The starting design was a 74-residue minibinder with four helices and no reliably predicted position on its target. That target was an alanyl-transfer RNA synthetase family profile domain-containing protein from the Terrabacteria group, possibly a single domain of it. All structures and binding effects described here were computed, and none was measured.

Target sequence: MTERLYLSDGSIDSFDATVQSVEENRIELDRTAFYVTGGGQPHDTGILKWNGVESPVEDVKTIDGRVWHQLGGDLPTEGTLVTGFIDRDRRHHMMRTHTAMHILCGVMWQRWQKVVTGGNMAALSGRMDFELDEFPEGFAQQIEELCNAEVAADRSVQISFLPLSEAVLDRDLIRTKVNLIPKSVSEIRVVDIVGLDKQADGGTHVASTGEVGRIEITKTESKGRGFKRVRFVLHDR

Starting binder sequence: MSLEERVEAMIEAFRRAQKELGEDALPSTAFYRASKELGLSKEDPEVLKLIDEVSQQLGLDFEQFLIAFLNATQ

Co-folded model of the target and the binder:
Amino acid sequence: MTERLYLSDGSIDSFDATVQSVEENRIELDRTAFYVTGGGQPHDTGILKWNGVESPVEDVKTIDGRVWHQLGGDLPTEGTLVTGFIDRDRRHHMMRTHTAMHILCGVMWQRWQKVVTGGNMAALSGRMDFELDEFPEGFAQQIEELCNAEVAADRSVQISFLPLSEAVLDRDLIRTKVNLIPKSVSEIRVVDIVGLDKQADGGTHVASTGEVGRIEITKTESKGRGFKRVRFVLHDR
Amino acid sequence: MSLEERVEAMIEAFRRAQKELGEDALPSTAFYRASKELGLSKEDPEVLKLIDEVSQQLGLDFEQFLIAFLNATQ
Repeated sequence: MTERLYLSDGSIDSFDATVQSVEENRIELDRTAFYVTGGGQPHDTGILKWNGVESPVEDVKTIDGRVWHQLGGDLPTEGTLVTGFIDRDRRHHMMRTHTAMHILCGVMWQRWQKVVTGGNMAALSGRMDFELDEFPEGFAQQIEELCNAEVAADRSVQISFLPLSEAVLDRDLIRTKVNLIPKSVSEIRVVDIVGLDKQADGGTHVASTGEVGRIEITKTESKGRGFKRVRFVLHDR
Repeated sequence: MSLEERVEAMIEAFRRAQKELGEDALPSTAFYRASKELGLSKEDPEVLKLIDEVSQQLGLDFEQFLIAFLNATQ
């Protein structure tokens, strides 16, 4: 099983690892800092280096519970020590974007008691769906103003790992007390924008809402009966 | 109702939601809608197994589906 270094430290942009398996153009590592596609966040890109050879990492995904890195060039053999390098700027743009999505989740809940039903992101842009029959008057402007107020507040973004037994008791995180556990699940990773939004999440985030930059709502649209979409982009300012 | 039968019902509801949401439907939004349609409950002791199996059969992200379910049951 591959250890995912970004879960505990999103600032890691280079790492050493050992190749555990090679299949076609994909390799499995014992540990990785490359984000594995999930939660609406795309995988990282970057390179692997070994023995004077360099190969691009073009995709990182889970197949049957195993993490595979798809390489665009040469492949190392099983047992090879490699060094990986993440595209740091692209990763940081994803971290800003993912935190912006959580700001939007918190704003929608606090202002209108509406949940975001889905989301997807690229570097510095995203789209979020939510259950809403009709847009309130001035909705795009209100959302933009509220989200940027949260950026200006510079709220702390805190990551923690809670035992599942504690997480199910947390009224702000999981509202159910049902026993949700296969025995293999022991902890829930929690991303808490303090005072705004607290949810289970495996993605990468910035350390405070001020690091997100300026949020612009670029479009609002209907997505079938009772569902709406908001699209946004991020600016440095 | 067996877990297998429940998985099939969820997949069918998911497919209906995709069709109703249109060509660029987000899988998490479709799963949110399917969860509401079938009345999934966070008090259901098998719900995590159900979500895990559905996500595996659809080849989609368990985390996104879990989040969609949690949001659907708020």

Each step introduced mutations into the template, meaning the best binder design up to that point, and was judged against it.

## Step 1: Asp24Ile + Lys42Arg + Leu70Val

Binder loop residues Asp24 and Lys42 and helix 4 residue Leu70 had no assignable contacts. Mutating them together was predicted to weaken binding. The variant also lacked a dependable pose, so no structural explanation was available.

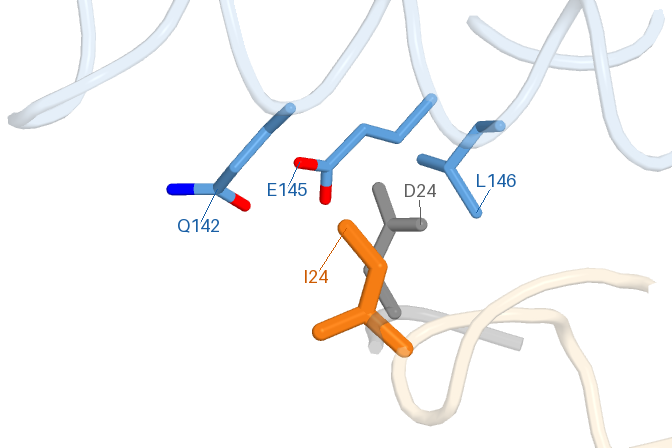
Asp24Ile near target Gln142, Glu145 and Leu146, with the old binder overlaid on the new pose, the old side chain gray, the new one orange and target residues blue. These views use one predicted model apiece and draw its polar contacts as dashes; only those that persist from model to model count as bonds in the text.

## Step 2: Asp24Lys + Leu26Met + Asp61Glu

These mutations reversed a charge, exchanged a hydrophobic side chain and lengthened an acid, all in binder loops with unknown partners. The variant was a poorer predicted binder. Its placement stayed uncertain, as did the cause.

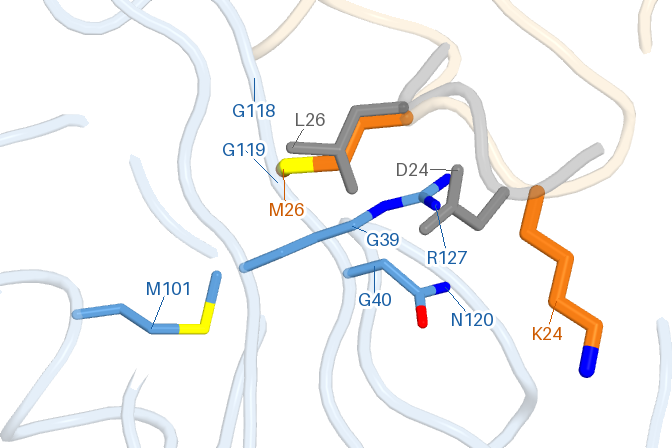
Leu26Met and Asp24Lys near target Gly118, Gly119 and Arg127, with the old binder overlaid on the new pose.

## Step 3: Asp24Gln + Leu26Lys

Binder Asp24 and Leu26, still without defined partners, became an amide and a base. This was expected to reduce affinity, and the starting design remained the template. No clear pose emerged. Every variant so far had lost Asp24, suggesting a role for the acid, although it was never mutated alone.

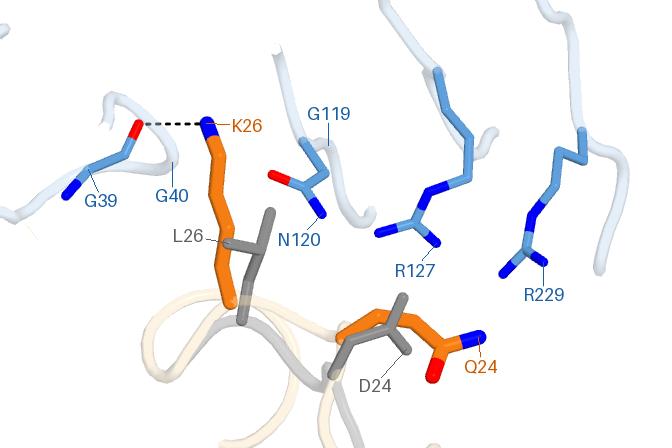
Leu26Lys and Asp24Gln near target Arg127 and Arg229, with the old binder overlaid on the new pose.

## Step 4: Leu26Glu + Leu70Ala

Two binder leucines with no established contacts gave way to a loop acid and a small helix 4 residue. The pair was predicted to strengthen binding and became the template.

A defined pose now appeared. Binder Glu26 lay against target Gly118 and Gly119 and formed salt bridges with target Arg127 and Arg229, while binder Ala70 made no consistent contact. Charge pairing with these basic strand residues may have helped, as may reduced bulk at position 70.

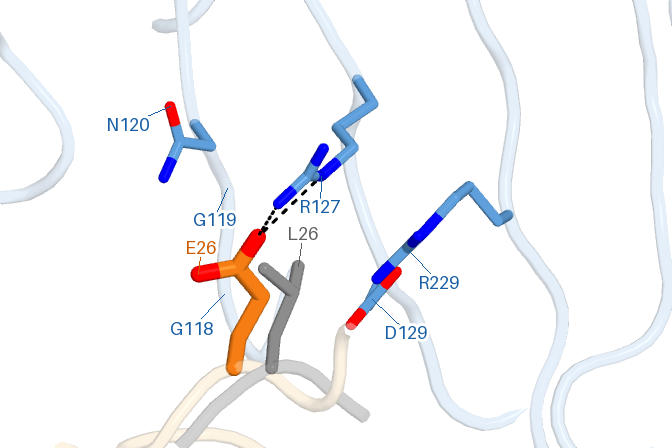
Leu26Glu beside target Gly118, Gly119, Arg127 and Arg229.

## Step 5: Tyr32Arg + Ile67Met

Binder Tyr32 in helix 2 rested on target Val115, Thr117, Glu131 and Phe227 and hydrogen-bonded to Glu131. Binder Ile67 in helix 4 only grazed target Ala200. Replacing both was computed to be strongly unfavorable, and the pose became uncertain. Arginine could in principle pair with the glutamate but probably could not reproduce the ring's packing, though the methionine may also have contributed.

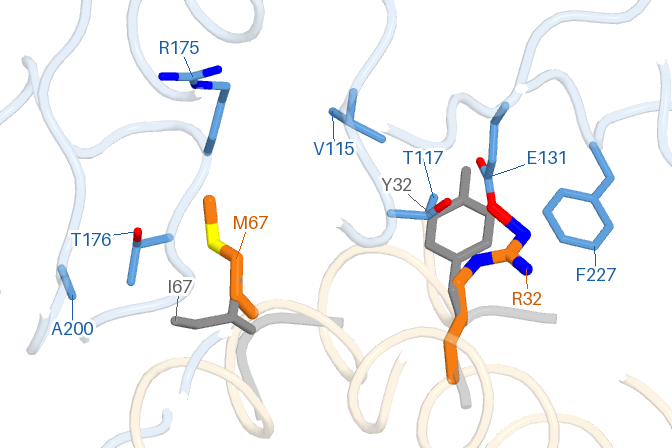
Tyr32Arg and Ile67Met with target Val115, Thr117, Glu131, Ala200 and Phe227.

## Step 6: Glu26Arg + Asn71Asp

Binder Glu26 paired with target Arg127 and Arg229, and Asn71 in binder helix 4 touched target Val115. The variant was a much poorer predicted binder and could not be placed reliably. Repulsion between arginines was a plausible cause, but the effect of the new acid at position 71 was not separated.

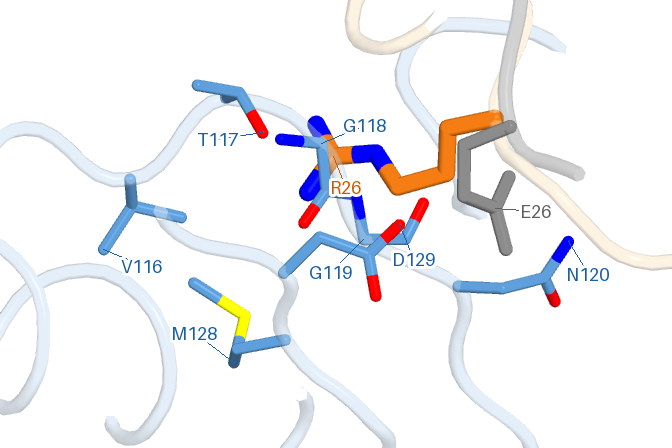
Glu26Arg near target Gly118, Gly119 and Asp129, with the variant overlaid on the earlier design's pose.

## Step 7: Arg33Phe + Leu48Ile

Binder Arg33 in helix 2 hydrogen-bonded to the backbone of target Arg225 and leaned on target Phe227. Binder Leu48 in helix 3 contacted target Leu180. The mutations were predicted to weaken binding and left no trustworthy pose. Losing the hydrogen bond or altering the branching at position 48 could have been responsible.

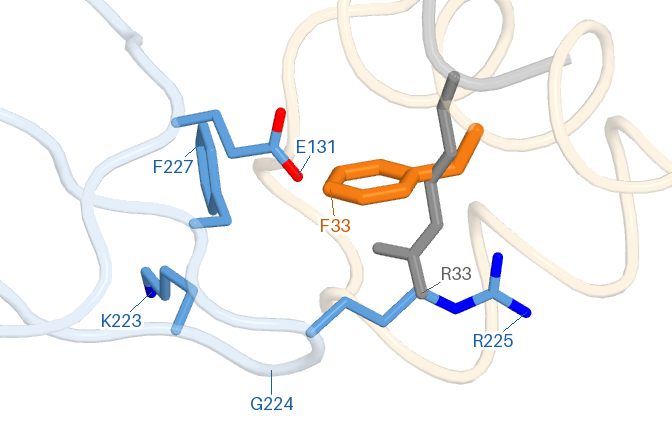
Arg33Phe beside target Arg225 and Phe227.

## Step 8: Ile67Asp

Binder Ile67, in marginal contact with target Ala200, was now mutated alone. The mutation was expected to enhance affinity and was carried forward.

Asp67 packed against target Lys177 and formed a salt bridge with it. This apparently outweighed losses elsewhere: binder Glu26 no longer paired with target Arg229, binder Thr29 lost a hydrogen bond to the target Thr117 backbone, and binder Gln74 left target Trp109.

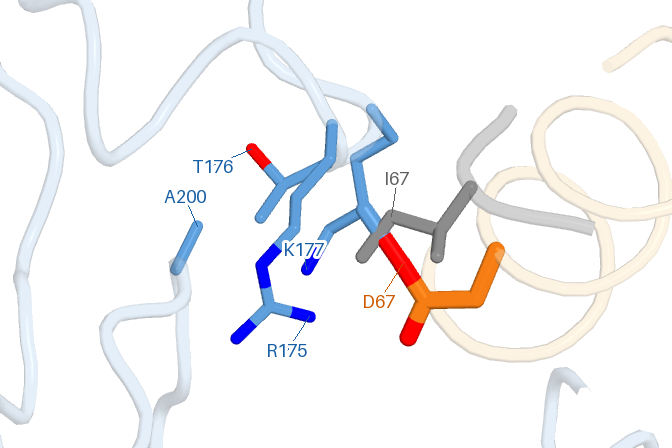
Ile67Asp with target Arg175, Thr176, Lys177 and Ala200.

## Step 9: Gln18Glu + Arg33Ile

Binder Gln18 in helix 1 had no persistent partner. Binder Arg33 contacted target Phe227 and the backbone of target Arg225, but also lay near that arginine's positive charge. The combination was computed to be favorable and became the template.

Ile33 packed against both target residues, while Glu18 remained unengaged. Binder Glu20 gained a salt bridge with target Arg225, and binder Glu23 a backbone hydrogen bond with target Lys223, although binder Asp24 lost its bridges to target Lys223, Arg229 and Arg231. Relief of charge repulsion may have contributed.

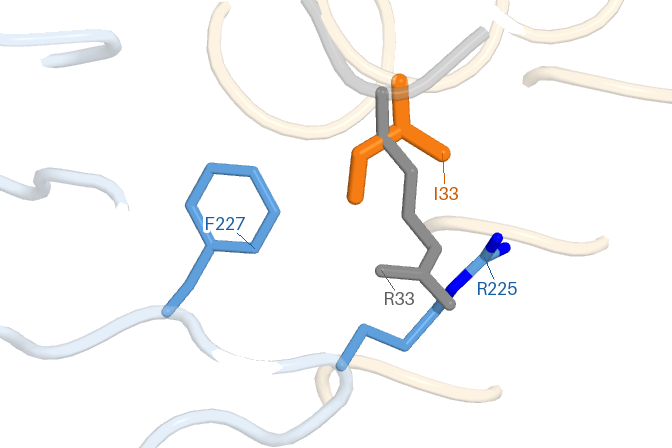
Arg33Ile beside target Arg225 and Phe227.

## Step 10: Ile33Lys + Gln56Lys

Binder Ile33 sat against target Arg225 and Phe227, whereas Gln56 in binder helix 3 made no lasting contact. The double lysine variant was a better predicted binder and was retained.

Lys33 kept only the Phe227 contact, binder Tyr32 regained packing against target Glu131, and binder Glu20 parted from target Arg225. These shifts did not clearly explain the gain, and the return of a positive charge argued against simple repulsion at position 33.

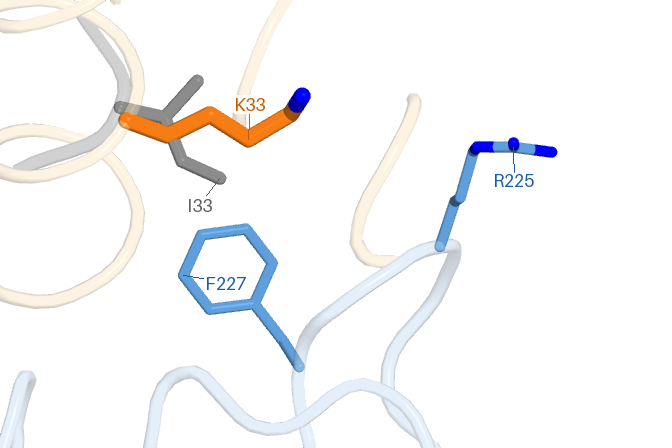
Ile33Lys beside target Arg225 and Phe227.

## Step 11: Asp61Thr

Binder loop residue Asp61 lay against target Gly38 and hydrogen-bonded to the backbone of target Gly39. This single mutation was predicted to weaken binding greatly.

Thr61 made no stable contact, binder Gln64 left target Gly39, and binder Asn71 left target Val115. A restored bridge from binder Glu26 to target Arg229 did not compensate. The aspartate probably anchored this region, since glycine-rich loops expose backbone amides that suit a carboxylate.

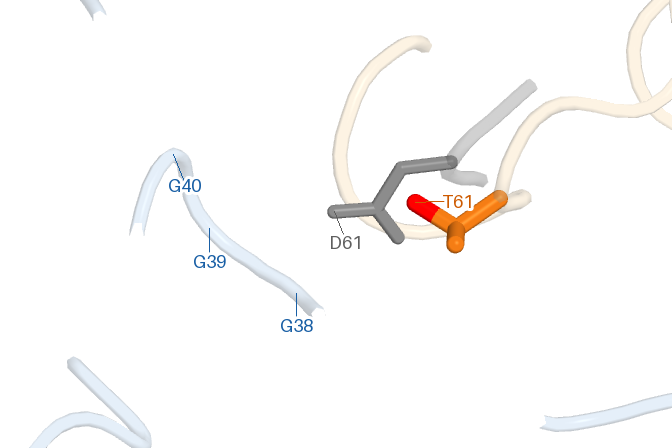
Asp61Thr beside target Gly38, Gly39 and Gly40.

## Step 12: Lys33Arg + Leu66Tyr

Binder Lys33 touched target Phe227, and Leu66 in binder helix 4 nestled against target Lys177 and Leu180. The mutations were expected to reduce affinity sharply.

Arg33 preserved the Phe227 contact. Tyr66 packed against target Leu180 and Ile181 and hydrogen-bonded to the target backbone at Lys177 and Ile181. However, binder Asp67 lost its bridge to Lys177, and binder Thr29 its bond to target Gly118. The larger ring may have displaced more valuable interactions than it added, though its effect was not isolated.

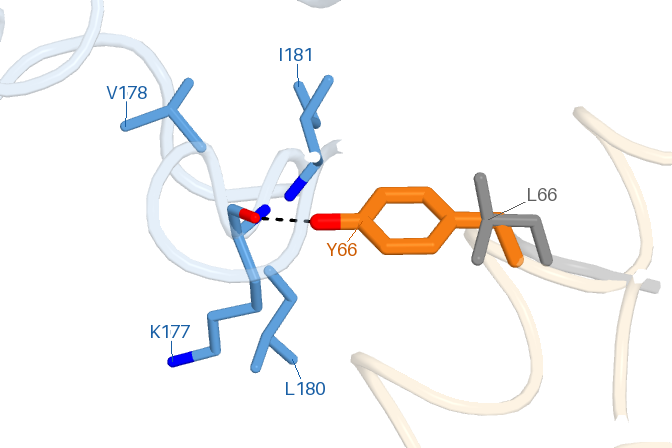
Leu66Tyr with target Lys177, Leu180 and Ile181.

## Step 13: Leu21Glu + Glu23Trp + Asn71Leu

Binder Leu21 in helix 1 contacted target Lys223 and Phe227, and binder loop residue Glu23 made a backbone hydrogen bond to that lysine. Binder Asn71 touched target Val115 and bonded to the target Val116 backbone. The triple mutation was computed to be highly unfavorable.

Glu21 bonded to Lys223 through the backbone but lost the packing and approached the like charge of target Asp129. Trp23 found no steady partner, Leu71 kept only its packing, and binder Thr29 lost bonds to the target backbone. Repulsion and lost hydrogen bonds probably both mattered.

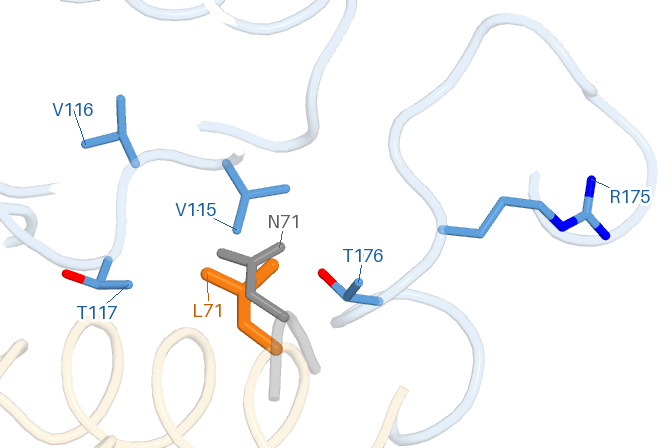
Asn71Leu beside target Val115, Val116 and Thr117.

## Step 14: Glu26Leu + Ser28Gly + Glu37Asp

Binder Glu26 paired with target Arg127. In binder helix 2, Ser28 hydrogen-bonded to the target Thr117 backbone, and Glu37 had no regular partner. The set was predicted to strengthen binding and became the template.

The restored Leu26 spread across target Gly118, Gly119, Arg127, Asp129 and Arg229, while Gly28 just brushed target Thr117 and Gly118. Binder Asp24 gained bridges to target Arg127 and Arg231, and binder Gln64 bonded to the target Gly119 backbone. Leucine plausibly covered the flat glycine surface while Asp24 took over charge pairing, so an acid at position 26 was dispensable in this setting.

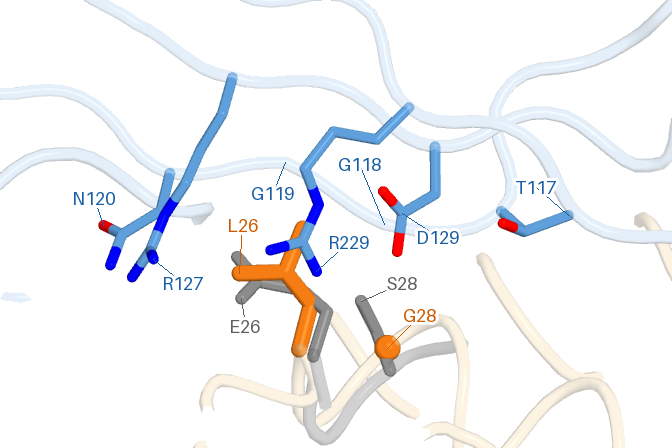
Glu26Leu and Ser28Gly with target Thr117, Gly118, Gly119, Arg127, Asp129 and Arg229.

## Step 15: Thr29His + Glu63Asp

Binder Thr29 in helix 2 hydrogen-bonded to target Thr117, Gly118 and Asp129 and touched target Phe227. Binder Glu63 in helix 4 formed a salt bridge with target Lys177. The variant was a far poorer predicted binder, with no well-defined pose. Histidine was probably too large for the threonine's site, and the shorter acid may have fallen short of the lysine.

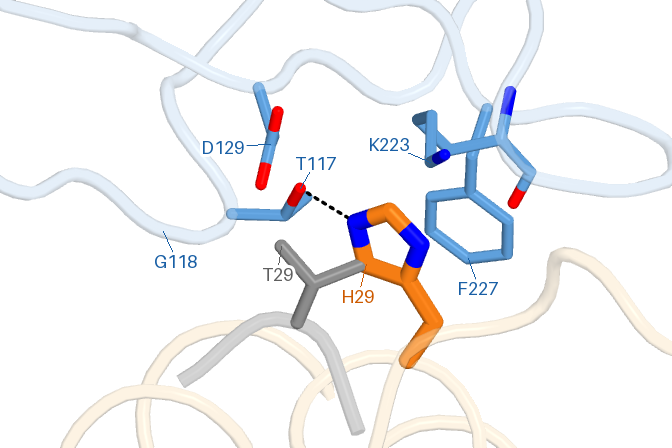
Thr29His among target Thr117, Gly118, Asp129 and Phe227.

## Step 16: Leu21Val

Binder Leu21, which rested on target Lys223 and Phe227, was shortened to valine. Predicted binding was essentially unchanged, and the template was kept. Val21 touched only Lys223, suggesting that reaching Phe227 from this position mattered little.

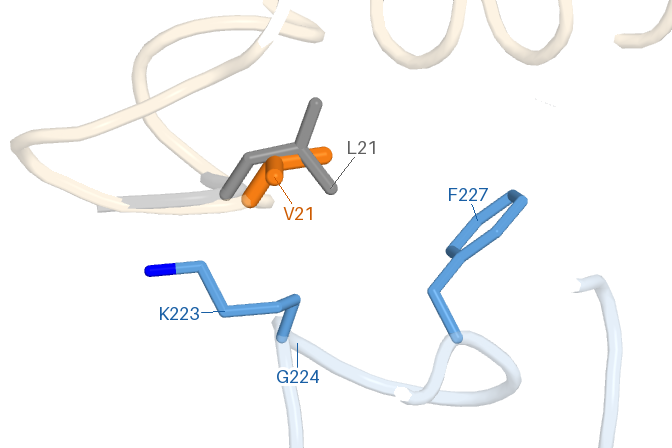
Leu21Val beside target Lys223, Gly224 and Phe227.

## The final design and the target's preferences

The best design came from step 14. It had a confidently modelled interface and was a far better predicted binder than the start, from which it differed by Gln18Glu + Ser28Gly + Arg33Lys + Glu37Asp + Gln56Lys + Ile67Asp + Leu70Ala.

Final binder sequence: MSLEERVEAMIEAFRRAEKELGEDALPGTAFYKASKDLGLSKEDPEVLKLIDEVSKQLGLDFEQFLDAFANATQ

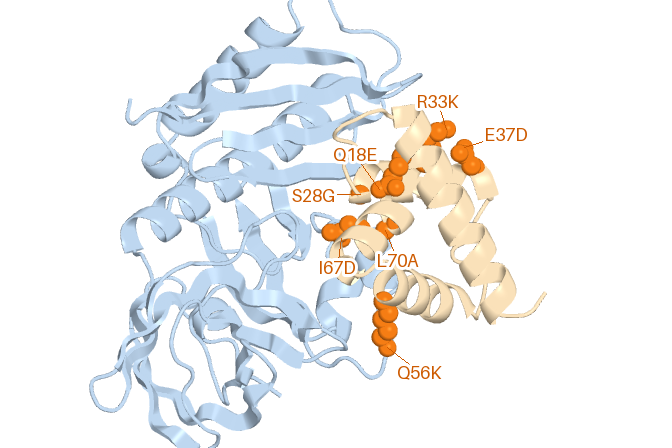
The final complex, with the target pale blue, the binder pale orange and side chains that differ from the start as orange spheres.

Along the target's strands, the predictions favored an acid at binder position 24 facing target Arg127, Arg229 and Arg231, with leucine at 26 over target Gly118 and Gly119. They also favored a small hydrogen-bonding threonine at 29 against target Thr117 and Asp129, and tyrosine at 32 against target Glu131 and Phe227. Binder position 21 accepted either leucine or valine.

Elsewhere, they favored binder Asp61 at the target's glycine loop, acids at 63 and 67 around target Lys177, leucines at 48 and 66 against target Leu180, and asparagine at 71 for the target Val116 backbone. Single mutations supported Asp61 and Asp67 directly, whereas most other preferences rested on combined mutations and modelled contacts. The predictions argued against positive charge at binder positions 24 or 26, an acid at 21, extra bulk at 29 or 66, and removal of the ring at 32 or the carboxylate at 61.